The target is a bacterial 2Fe-2S ferredoxin-type domain-containing protein.

Target sequence: MPKIRILPLDREIDAQAGQTIMAAARDSGLYWPTTCGGQAICTTCLCRIEAGAENLDEIGRSELRTMTEERSEAMVRENNLRLACQARISGDVTVNKRGVRDD

Starting binder: NIRRARLAFLNFFEFVRNNSPKLASKSIRMKKRFLETIPPDDARLLRDYFYFFLDSIELEAKSDPELAEKIAKVASRVERAIEKALQ

Nothing here has been tested at the bench; all structures and effects on binding are a model's predictions.

## Phe52Ile

Phe52Ile, in the binder's third helix, is predicted to strengthen binding. The starting design cannot be placed reliably on the target, whereas this variant settles with Ile52 against the target's Thr44. A compact aliphatic side chain probably fits here more easily than an aromatic ring. The variant becomes the template for further mutations.

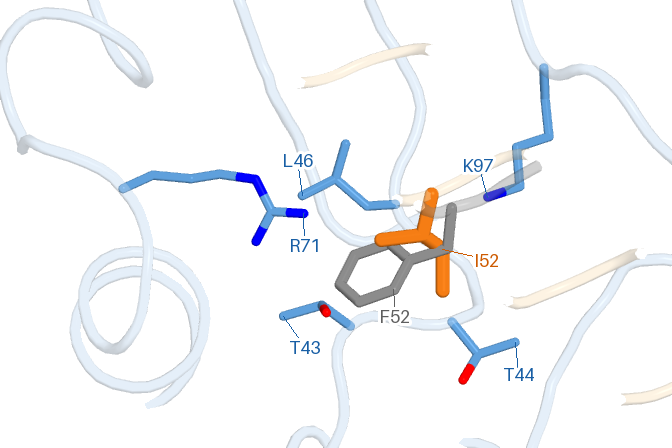
Phe52Ile, with the old side chain in gray, the new one in orange, and target residues including Thr43, Thr44 and Arg71 in blue. Each close-up shows one of several predicted models, with close polar atoms joined by dashes; some don't hold up in repeat predictions, and the text doesn't count them.

## Tyr51His

Next door, Tyr51His ranks far worse than the template. Tyr51 lies against the target's Arg98 and Gly99, and with histidine the model finds no convincing complex. The smaller, more polar ring may cover this loop poorly.

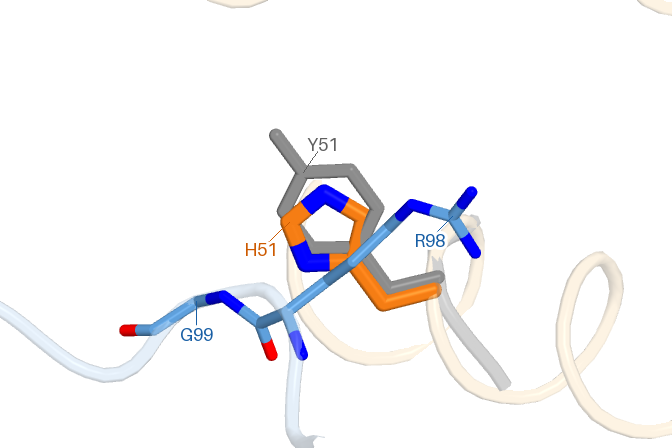
Tyr51His laid onto the template's pose, beside target Arg98 and Gly99.

## Glu58Ile

Computed binding drops sharply with Glu58Ile, also in helix 3. The glutamate forms a salt bridge with the target's Arg98, which isoleucine cannot do, and the binder's placement becomes uncertain. Losing the charge pair is a plausible cause.

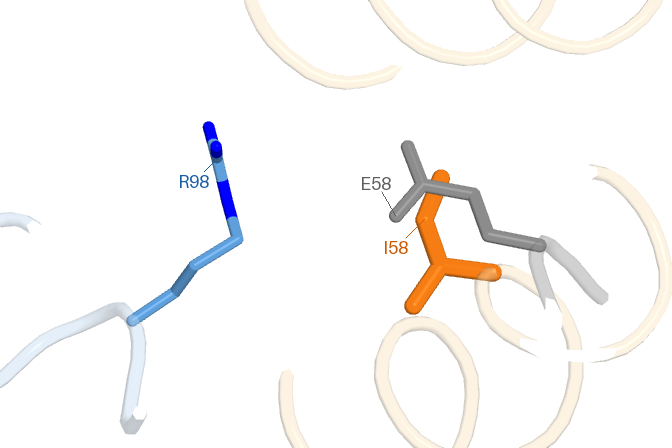
Glu58Ile and target Arg98.

## Arg47Glu

Arg47Glu, earlier in the same helix, is expected to hurt. Arg47 rests on the target's Arg101 despite their shared positive charge. Glutamate might seem the natural partner, yet the variant has no well-defined docking, so arginine's long side chain may offer something that outweighs the repulsion.

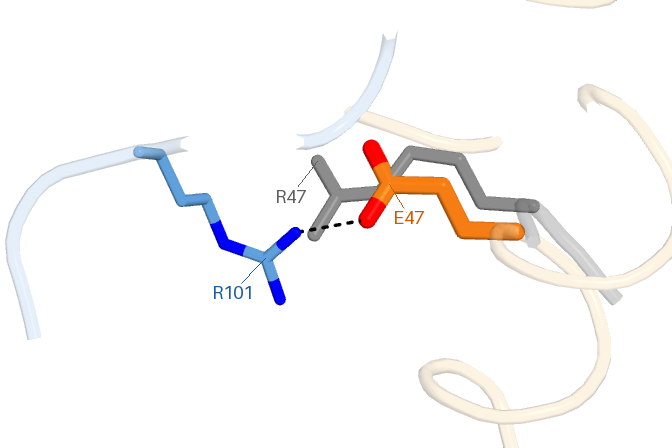
Arg47Glu and target Arg101.

## Lys26Leu

In helix 2, Lys26Leu ranks far better. Lysine's hydrogen bond to the backbone of target Glu70 gives way to leucine packing against that residue. The binder's Arg29 and Met30 now meet target Glu70 and Arg71 respectively, and its Arg33 hydrogen-bonds to the backbone of target Ile41. Helix 3 gives up packing on target Arg101 and a hydrogen bond to target Asn79, but closer seating of helix 2 seems to more than compensate. Leu26 joins the template.

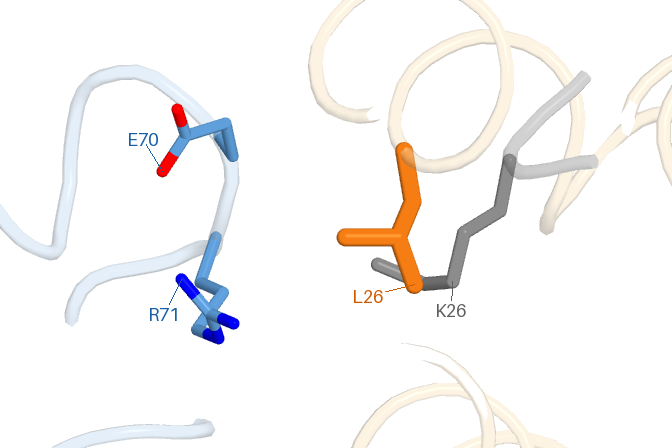
Lys26Leu with target Glu70 and Arg71.

## Ala68Leu

Computed binding goes up with Ala68Leu, in helix 4. Neither residue keeps any contact with the target. Elsewhere, binder Tyr49 gains a hydrogen bond to target Glu70, while helix 2 loosens its new contacts through Leu26, Met30 and Arg33. These shifts do not explain the gain, which might come from packing within the binder. The mutation is kept.

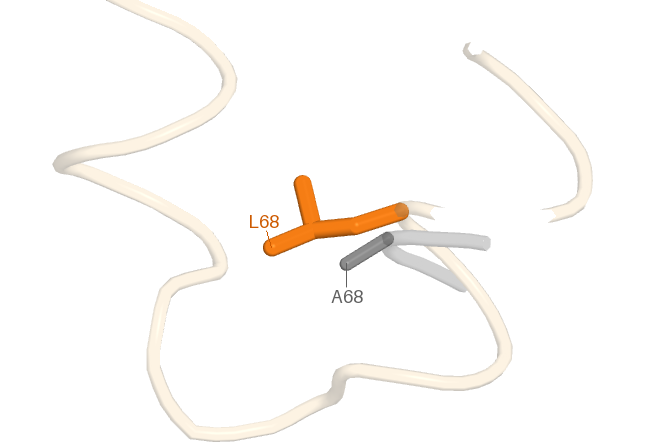
Ala68Leu, with no target residue near enough to draw.

## Thr37Ile

Thr37Ile, in helix 2, leaves predicted binding about where it was. Threonine grazes the target's Thr35, while isoleucine sits against its Cys42. Binder Arg29 gains hydrogen bonds to the target's backbone, but binder Arg33 loses its links to target Thr66 and Glu70. The changes may simply cancel, and the template keeps Thr37.

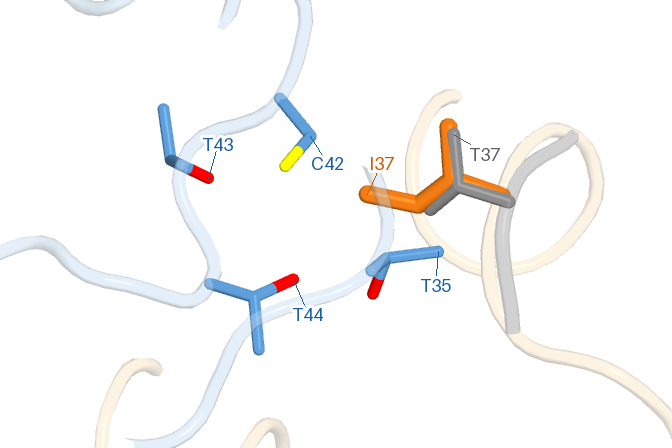
Thr37Ile among target Thr35, Cys42, Thr43 and Thr44.

## Asp55Gly

Asp55Gly, in helix 3, ranks level with the template and is not adopted. Glycine gives up the aspartate's salt bridge to target Arg98, but the binder's Glu79 pairs with that arginine instead, which may cover the loss.

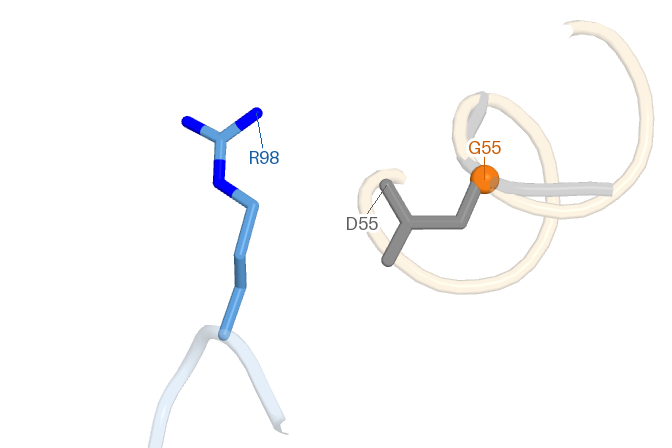
Asp55Gly and target Arg98.

## Tyr51Arg

Tyr51Arg is predicted to weaken binding. Like tyrosine, the arginine lies against target Arg98, and it adds a backbone hydrogen bond there. However, it also brings positive charge close to target Arg101. That repulsion, the missing ring, or both could be responsible.

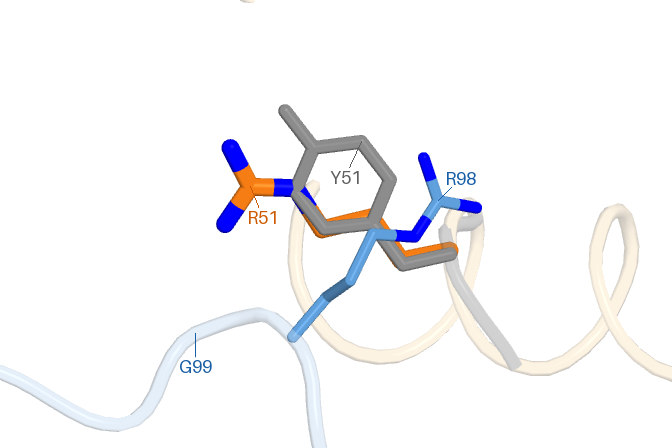
Tyr51Arg beside target Arg98 and Gly99.

## Met30Phe

Met30Phe, in helix 2, ranks worse. Methionine touches the target's Glu70, and phenylalanine reaches its Arg71 as well, but binder Ile52 slips from target Thr44 to Thr43. The rigid ring seems to gain local contact by disturbing the fit of helix 3.

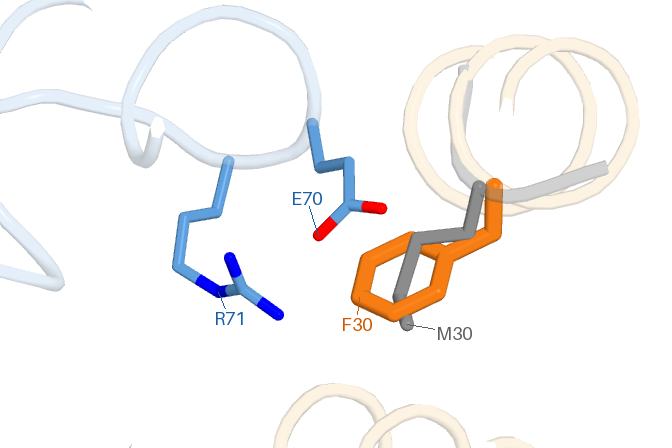
Met30Phe with target Glu70 and Arg71.

## Ile52Tyr

With Ile52Tyr, computed binding falls a long way. Tyrosine exchanges packing on target Thr44 for Thr43 and hydrogen-bonds to the target's Thr43, Glu70 and Arg71. Meanwhile binder Arg29 and Met30 come off target Glu70, and binder Arg33 lets go of the target's Thr66 backbone. As with the original phenylalanine, a ring appears too bulky here, despite the new hydrogen bonds.

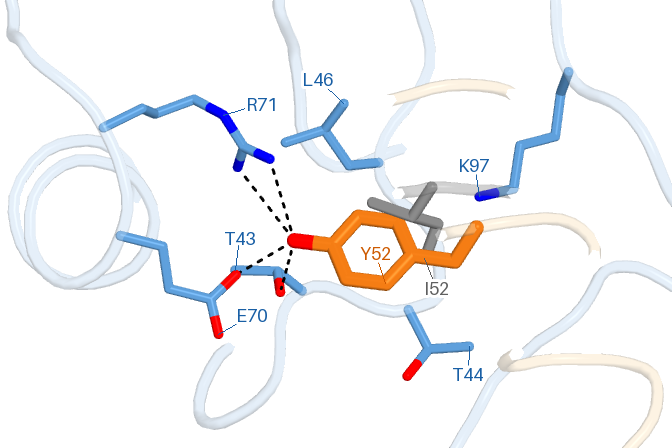
Ile52Tyr among target residues including Thr43, Thr44, Glu70 and Arg71.

## Arg47Pro

The model expects Arg47Pro to hurt. Proline removes the like-charge approach to target Arg101 but makes no lasting contact of its own, and it may strain helix 3. Since glutamate also ranks lower, removing this positive charge seems insufficient to help.

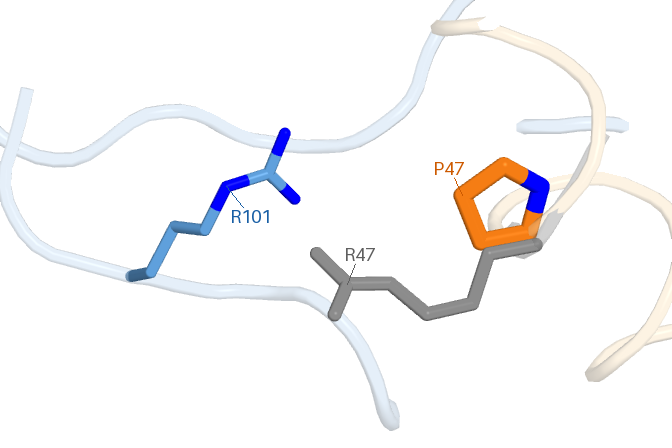
Arg47Pro and target Arg101.

## Asp55Glu

Asp55Glu makes little difference to computed binding. The longer acid switches its salt bridge from target Arg98 to target Arg48, while binder Tyr49 loses its hydrogen bond to target Glu70. Together with the glycine variant, this suggests a tolerant position. The template retains Asp55.

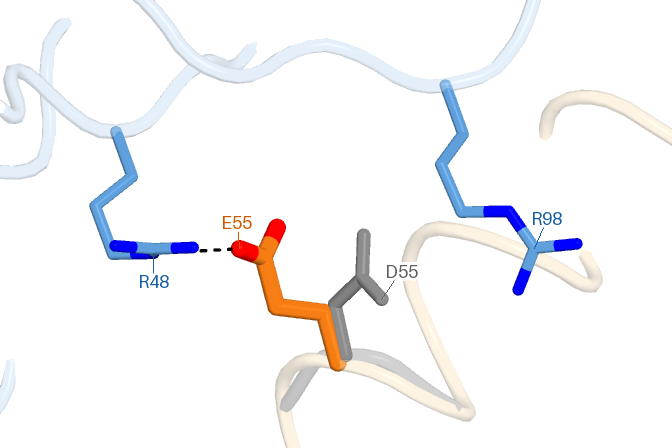
Asp55Glu with target Arg48 and Arg98.

## Arg29Val

A large predicted loss of binding follows from Arg29Val, in helix 2. Valine still contacts target Glu70, as arginine does, but binder Arg33 loses its hydrogen bond to the target's Thr66 backbone. That hardly accounts for so large a drop. Positive charge near the target's Glu69 and Glu70 may matter, as may valine's poorer fit in helices.

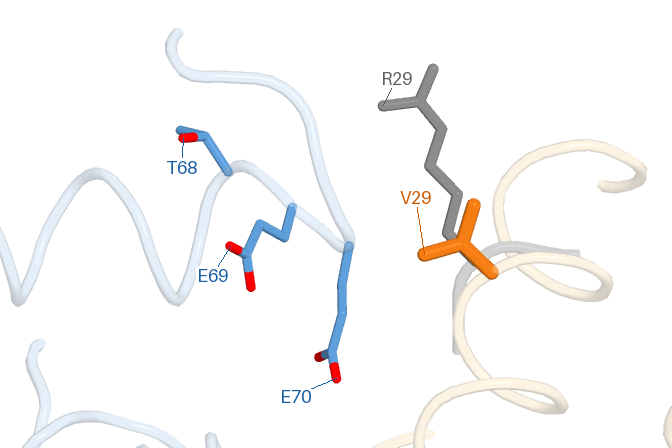
Arg29Val beside target Thr68, Glu69 and Glu70.

## Tyr51Gln

Tyr51Gln ranks worse than the template. Glutamine preserves the contact with target Arg98, so merely touching that residue is apparently not enough. With histidine and arginine also falling short, tyrosine's broad aromatic face looks like the useful feature.

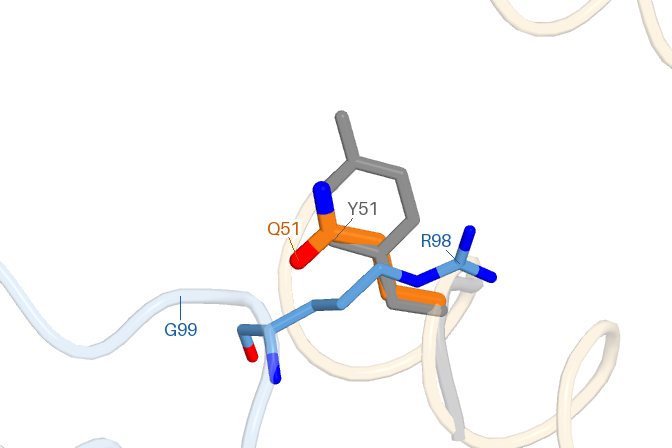
Tyr51Gln beside target Arg98 and Gly99.

## Leu26Lys

Restoring the original residue with Leu26Lys is expected to hurt badly. In this template Leu26 only brushes target Glu70 and Arg71, and lysine holds no contact at all. Binder Arg29 and Met30 also leave target Glu70, and binder Arg33 loses the target's Thr66 backbone. Leucine's value thus seems to lie mostly in helping helix 2 settle.

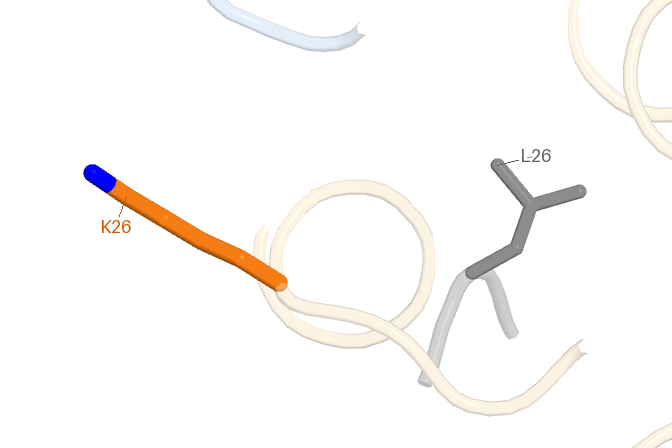
Leu26Lys, with the template laid onto the new pose and no target residue near enough to draw.

## Ile38Val

Computed binding goes down with Ile38Val, in the loop after helix 2. Isoleucine just reaches the target's Thr35 and Thr44, and valine, one carbon smaller, has no persistent contact. That light touch may count, or isoleucine may support the binder's own loop.

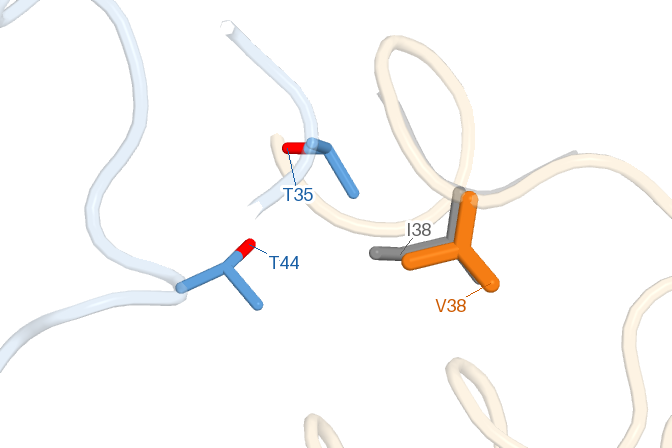
Ile38Val with target Thr35 and Thr44.

## The resulting design

The best design carries Phe52Ile, Lys26Leu and Ala68Leu. It ranks far better than the start, and its interface is predicted with confidence.

Final binder: NIRRARLAFLNFFEFVRNNSPKLASLSIRMKKRFLETIPPDDARLLRDYFYIFLDSIELEAKSDPELLEKIAKVASRVERAIEKALQ

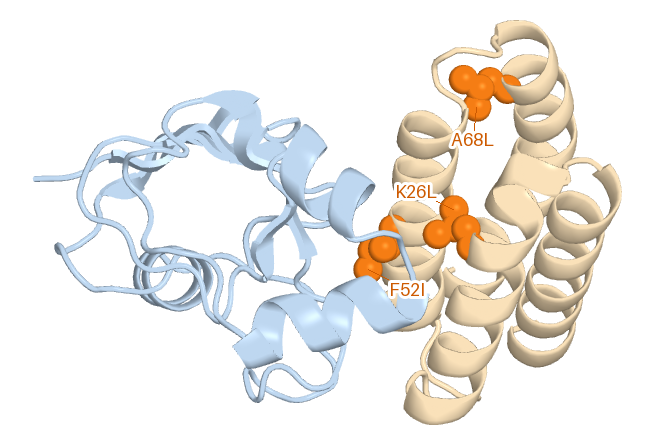
The whole final complex, with the target in pale blue, the binder in pale orange, and side chains that differ from the start as orange spheres.

The predictions favor a binder that engages this target with two helices. Helix 2 faces the target's acidic Glu69 and Glu70, with Arg29 and Met30 resting on the latter and Arg33 forming salt bridges to both. It does best with nonpolar leucine at 26, arginine at 29 and flexible methionine at 30.

On helix 3, the preference is for compact, aliphatic Ile52 against target Thr44 and aromatic Tyr51 against target Arg98, with Arg47 and acidic Glu58 retained. Around them, binder Asp48, Tyr49 and Ser56 make polar contacts with target Arg101, Glu70 and Arg71 respectively, and binder Leu59 covers target Asn79 and Leu81, though no variant tests these positions. Outside the two helices, the model prefers isoleucine to valine at 38 and leucine to alanine at 68. Positions 37 and 55 accept the changes tried.

The predictions argue against aromatic rings at 30 or 52, lysine at 26, valine at 29, and the replacements tried at 47, 51 and 58. An extra hydrogen bond or a better-looking charge pair is not enough by itself; what appears to count is keeping both helices seated together.